User: The target is a bacterial stress-response A/B barrel domain-containing protein.

Target sequence: MIRHIVMVKLPQEIRAEAVEAIEAGMAPLPGKLSEIKYMDVGANISSSPKAHDLAIVLDFEDEAGLGVFAADPDHKEVVSYIRSRAESISIVDYVL

Starting nanobody, numbered sequentially along the chain: EVQLVESGGGLVQAGGSLRLSCVASGITNGRYLMAWYRQPPGNERDWVATIIRSRTIYADSVKGRFTVSRDNAKNTLYLQMNSLEPEDTATYYCWDGSNAIWGQGTLVTVSS

The two are predicted to dock like this:
Amino acid sequence: MIRHIVMVKLPQEIRAEAVEAIEAGMAPLPGKLSEIKYMDVGANISSSPKAHDLAIVLDFEDEAGLGVFAADPDHKEVVSYIRSRAESISIVDYVL
Amino acid sequence: EVQLVESGGGLVQAGGSLRLSCVASGITNGRYLMAWYRQPPGNERDWVATIIRSRTIYADSVKGRFTVSRDNAKNTLYLQMNSLEPEDTATYYCWDGSNAIWGQGTLVTVSS
């Protein structure tokens, strides 16, 4: 089992709108991609200046499943949205 | 063992309403992300709605007609379906993102 974690930092002026859009883009994916074995999307509640605005957590059985997710056109649309707006994107993958 | 059981499906006339329930049993990790999906006869499974903690997100085809809510004390997720149309005919499934589990489904048939 592989856990894929993404943390996103967004400009303050678009934060609420962007969080909603990312949540909406991610929401349908588990029904389309059986490779997604776990999904959570969480908006930040901290006032810390070091906090990111959003975390996405996904589990896959293996690297092949992660690869299918990475190549999915609907997922790529969400990635494109994030990349065009984010100040920072941090990723970690680890074995469970 | 975590299980999801949907109920509340049935036959209803176009323009009618139904309320679906999804009851979770067993010990679960947080149940902060849950969703409704539906599978029309002979078609692929479609996303209907997702609840992430207190935020609800709807597919365009059901926006304004369907409402997701939950009762954490009863471990129950609800789907209120109003102004039903024949194209809403499907088996409706509950999904728990924290445990990657599906319910068995409940059939909704909307007659014209």
């Amino acid at each position: 089992m592989i856990r894929h974690i993404v943390m996103v930092k967004l400009p303050q002026e678009i934060r609420a709108e962007a969080v909603e859009a990312i949540e909406a883009g991610m929401a349908p994916l588990p029904g389309k991609l059986s490779e997604i074995k776990y999904m959570d999307v969480g908006a930040n509640i901290s006032s810390s200046p070091k906090a990111h605005d959003l975390a996405i957590v996904l589990d896959f059985e293996d690297e092949a499943g992660l690869g299918v997710f990475a190549a999915d056109p609907d997922h790529k649309e969400v990635v494109s949205y994030i990349r065009s707006r984010a100040e920072s994107i941090s990723i970690v993958d680890y074995v469970l | 063992e975590v299980q999801l059981v949907e109920s509340g499906g049935g036959l209803v006339q176009a323009g009618g309403s139904l309320r679906l329930s999804c009851v979770a049993s067993g010990i679960t990790n947080g149940r902060y992300l849950m969703a409704w999906y539906r599978q029309p006869p002979g078609n692929e499974r479609d996303w209907v709605a997702t609840i992430i903690r207190s935020r609800t997100i709807y597919a365009d085809s059901v926006k304004g007609r369907f409402t997701v809510s939950r009762d954490n004390a009863k471990n129950t997720l609800y789907l209120q379906m109003n102004s039903l149309e024949p194209e809403d005919t499907a088996t409706y499934y509950c999904w728990d993102g924290s445990n990657a589990i599906w319910g068995q489904g409940t059939l909704v048939t909307v007659s014209s």

Expert: All structures and binding outcomes here are computed predictions, not experimental measurements.

User: Where does I52N stand against the starting design?

Expert: Ahead, in predicted binding. In the binder's CDR2, I52 rests against target E23 and V41, whereas N52 hydrogen-bonds to E23. An amide plausibly suits that acidic neighbour better than a hydrocarbon does. Binder W95 also gains contact with target M39, though two hydrogen bonds to the target's backbone disappear. This candidate becomes the parent.

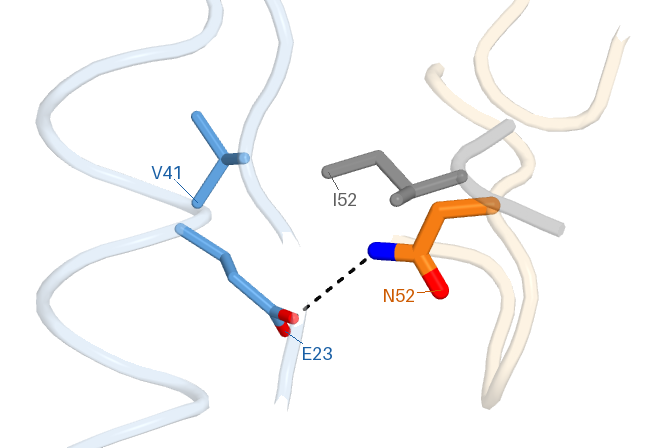
I52N beside target E23 and V41, with the old side chain gray, the new one orange and target residues blue. In every panel, a dashed line is a polar contact in that particular model; the text follows the consensus of the predictions, so the two can differ.

User: True or false: R55K/G97V changes binding very little.

Expert: False; predicted binding deteriorates sharply. In the parent, CDR2's R55 lies against target E20 and forms a salt bridge with E23, while CDR3's G97 makes a backbone hydrogen bond with target M39. The candidate has no reliable pose, and either change could be responsible.

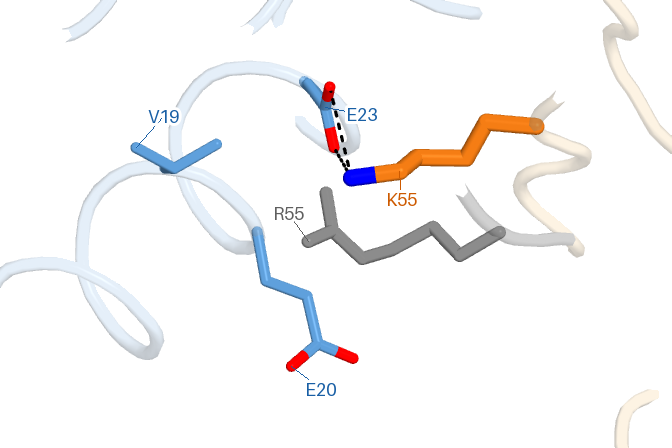
R55K near target V19, E20 and E23.

User: How does R55S affect recognition of the target?

Expert: Predicted recognition suffers badly. Serine only grazes target E23, losing the salt bridge and the contact with E20. These helix glutamates seem to need arginine's reach and positive charge.

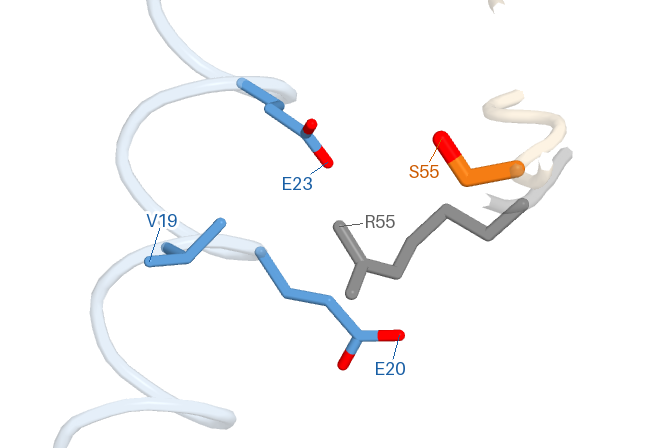
R55S near target V19, E20 and E23.

User: What's the verdict on N52F/G97V?

Expert: Unfavourable, with much weaker predicted binding and no dependable pose. Phenylalanine cannot make N52's hydrogen bond to target E23, and valine adds bulk where the binder's backbone meets target M39. Their effects cannot be separated.

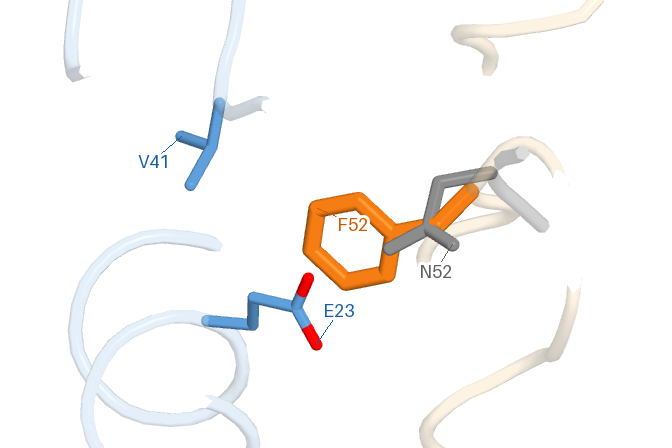
N52F laid onto the parent's pose, with target E23 and V41.

User: Is G97I predicted to be the better binder?

Expert: No, far worse, and it finds no convincing pose. Glycine probably lets CDR3 approach closely enough to pair with the strand at target M39. A branched side chain may obstruct that, which would also fit both G97V candidates.

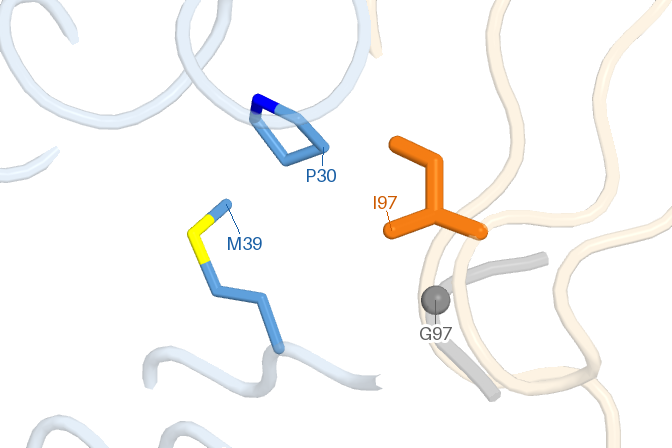
G97I near target P30 and M39.

User: Where does Y32N stand relative to the parent?

Expert: Ahead, by prediction. Neither residue at this CDR1 position touches the target steadily, so the benefit is presumably indirect. Binder R55, W95 and W102 gain contacts with target E23, I36 and P30 respectively, while binder I57 loses target A24. Y32N joins I52N in the parent.

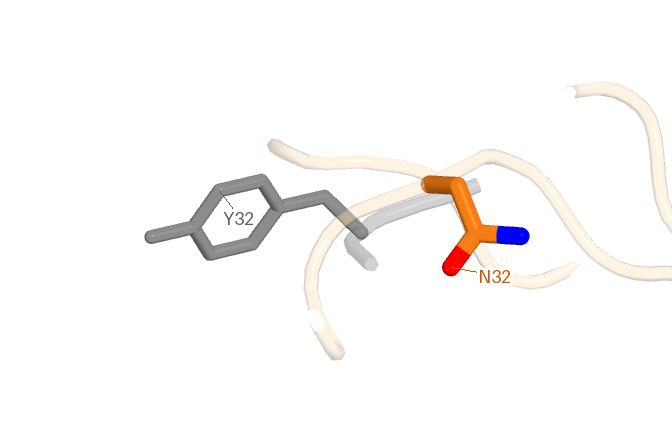
Y32N, with no target residue close enough to draw.

User: True or false: L33Y changes binding very little.

Expert: True, as modelled. CDR1's L33 sits against the target strand at M39 and V41. Tyrosine keeps both and adds D40, so the ring fits but brings no clear advantage. The parent keeps leucine.

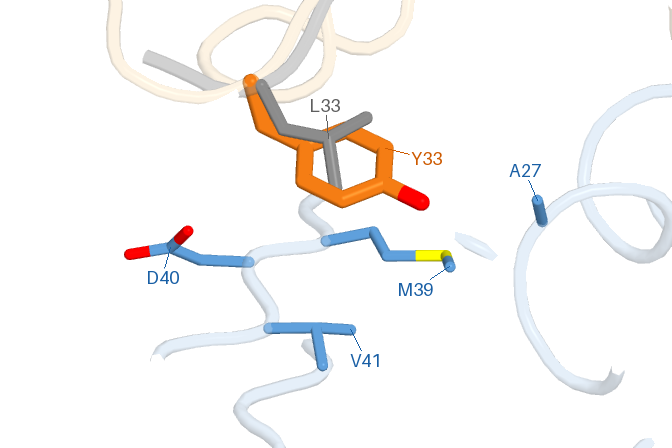
L33Y with target A27, M39, D40 and V41.

User: What does I57N do to recognition?

Expert: It is predicted to suffer greatly. CDR2's I57 leans on target E23, whereas asparagine touches A24. Binder N52 loses its hydrogen bond to target E23, and W95 and W102 lose contacts. New hydrogen bonds to the backbone of target V41 do not compensate. A nonpolar side chain may sit better against this helix.

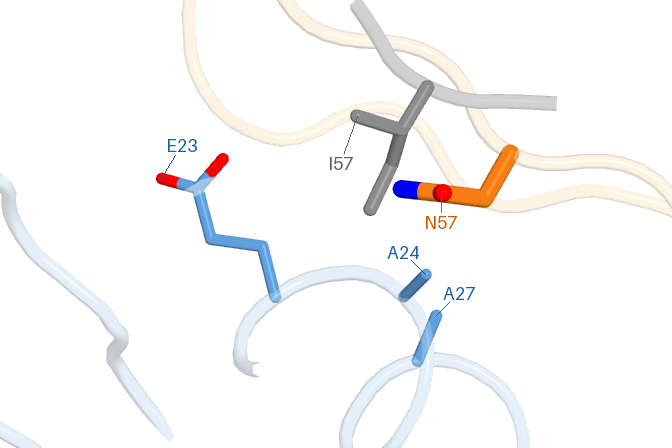
I57N beside target E23, A24 and A27.

User: And the verdict on L33V?

Expert: Strongly unfavourable for predicted binding. Valine touches target M39 and D40 but loses V41. Binder Y37 switches hydrogen-bond partners, and W95 loses target I36. The shorter side chain probably covers the strand's hydrophobic patch too poorly.

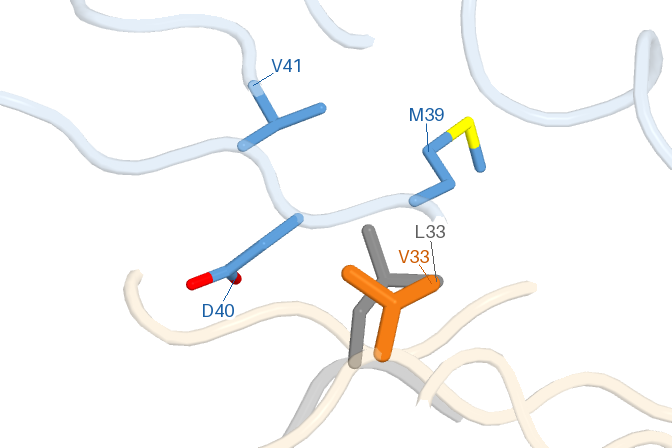
L33V with target M39, D40 and V41.

User: Is N52I expected to bind better?

Expert: No, worse. Restoring isoleucine removes the hydrogen bond to target E23 and leaves only glancing contact with D40 and V41. This agrees with the first candidate in favouring asparagine here.

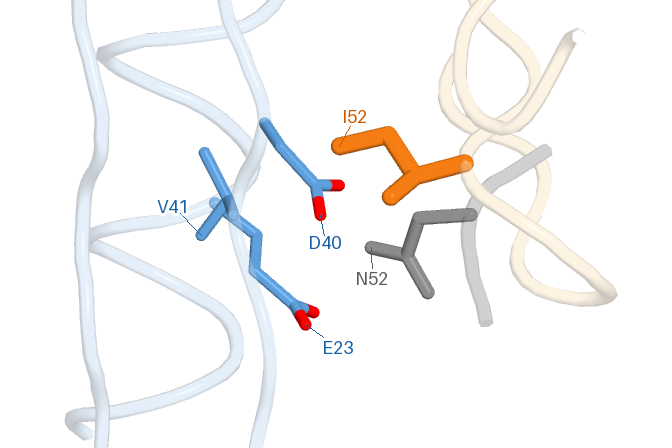
N52I near target E23, D40 and V41.

User: Where does R31M/L33Y stand against the parent?

Expert: Ahead in the prediction. Y33 again spans target M39, D40 and V41, while binder position 31, in CDR1, has no steady contact before or after. The binder's framework Y37 gains hydrogen bonds to the backbone of target P28 and G31, and T50 meets target A27. Since L33Y alone is neutral, R31M seems to contribute, by itself or together with tyrosine, though the contacts do not show how. Both changes enter the parent.

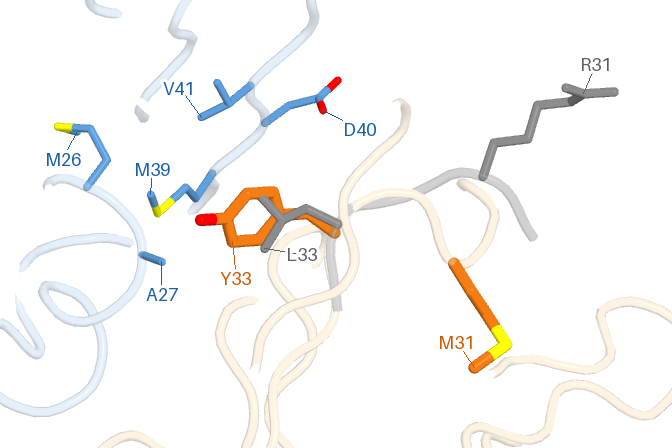
R31M/L33Y with target M26, A27, M39, D40 and V41.

User: True or false: Y33I/R55A changes binding very little.

Expert: False; modelled binding falls steeply, with no trustworthy pose. The candidate gives up both the ring on the target strand and R55's salt bridges, now to target E20 and E23. Shortening either position has already proved costly, so both may contribute.

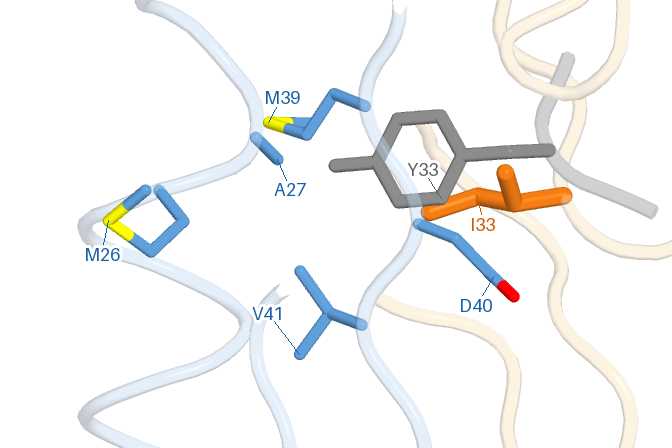
Y33I with target M26, A27, M39, D40 and V41.

User: How does I57P affect recognition?

Expert: It looks essentially the same in the prediction. Isoleucine contacts target E23 and A24, while proline only brushes E23. Binder W47 picks up target A24 and S54 hydrogen-bonds to the backbone of target A43, perhaps offsetting two hydrogen bonds lost by binder Y37. The parent keeps I57.

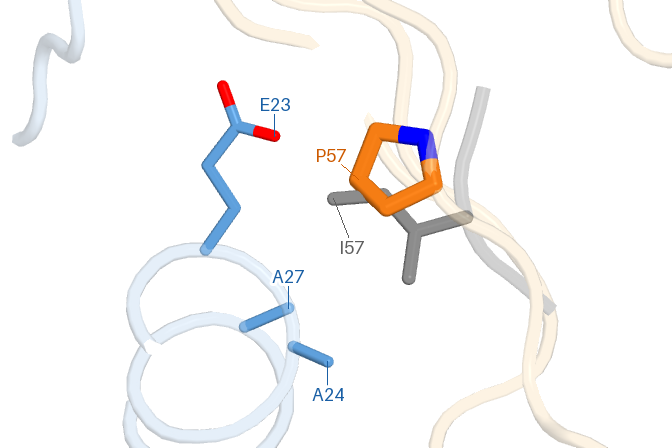
I57P beside target E23, A24 and A27.

User: What's the verdict on Y33S/S98D?

Expert: Unfavourable: predicted binding is far weaker, and no pose is credible. Serine is too small to replace tyrosine's cover of target M39 to V41. CDR3's S98 only skims target K37, Y38 and M39, and aspartate there adds charge near the backbone pairing. Neither change can be singled out.

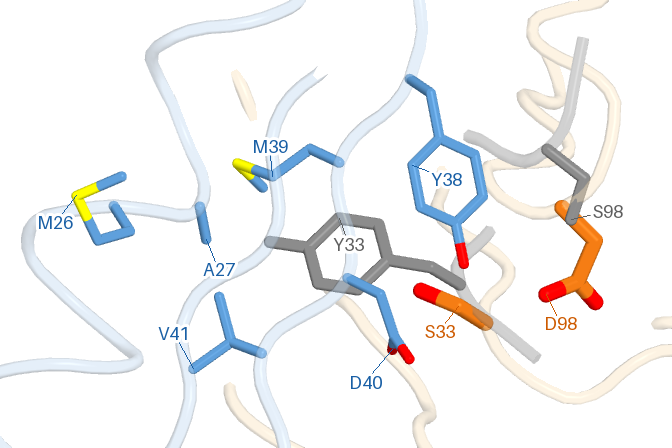
Y33S/S98D with target M26, A27, Y38, M39, D40 and V41.

User: Is N52L/S54D predicted to bind better?

Expert: No, much worse. In this parent, N52 only lightly touches target E23 and V41, and S54 grazes target A43. Leucine keeps just a faint V41 contact, and aspartate has no steady partner. The pose shifts, costing binder Y33, R53 and W95 their contacts with target V41, D40 and M39 respectively. Losing the amide or adding negative charge near an acidic surface could each be responsible.

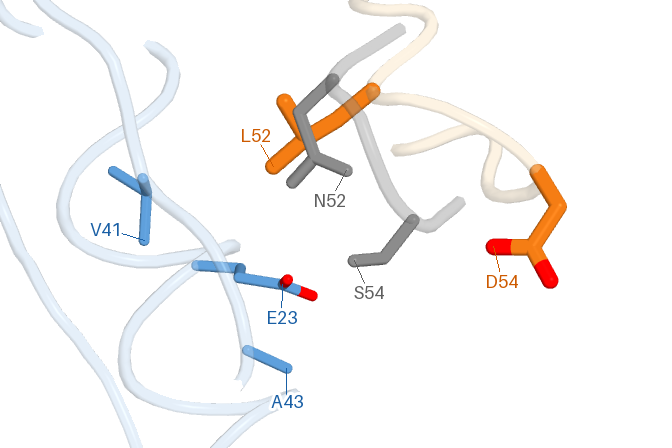
N52L/S54D near target E23, V41 and A43.

User: Where does I57V stand relative to the parent?

Expert: Level, as computed. Valine keeps target A24 but loses E23, and binder S54 gains a hydrogen bond to the backbone of target A43. With valine and proline tolerated, unlike asparagine, nonpolar character seems to matter more than size here. The parent is unchanged.

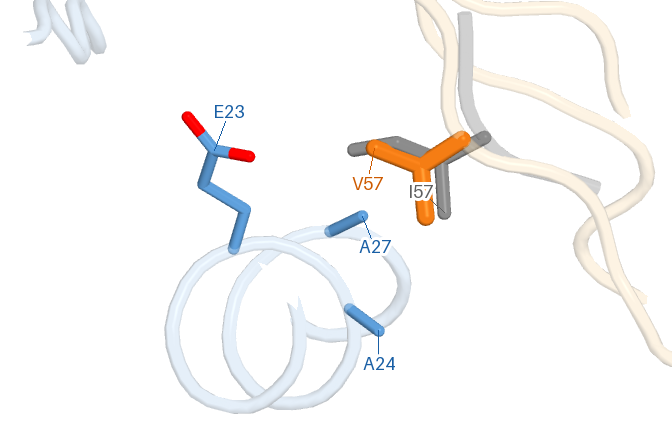
I57V beside target E23, A24 and A27.

User: Which design is best overall, and what does this target want?

Expert: The best carries R31M/Y32N/L33Y/I52N and is predicted to bind far better than the start, with a confidently modelled interface.

Final sequence: EVQLVESGGGLVQAGGSLRLSCVASGITNGMNYMAWYRQPPGNERDWVATINRSRTIYADSVKGRFTVSRDNAKNTLYLQMNSLEPEDTATYYCWDGSNAIWGQGTLVTVSS

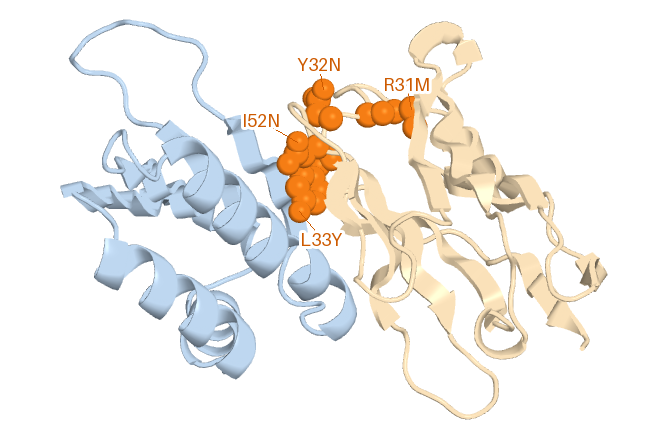
The final complex, with the target pale blue, the binder pale orange and the changed side chains as orange spheres.

The predictions favour a binder that meets the target's acidic residues with positive or polar groups: R55 against helix residues E20 and E23, R53 against strand residue D40, and asparagine at binder position 52. Along the target strand, they favour leucine or tyrosine at binder position 33 to cover M39 and V41, and glycine at 97 for backbone pairing with M39. Binder position 57 suits a nonpolar residue. The best design also has M31 and N32, which make no steady target contact.

Binder Y37, W47, T50, W95 and W102 engage the target's stretch from A27 to G31, though their importance is untested. The predictions argue against short side chains at binder positions 33 and 55, branched ones at 97, hydrophobic ones at 52 and asparagine at 57.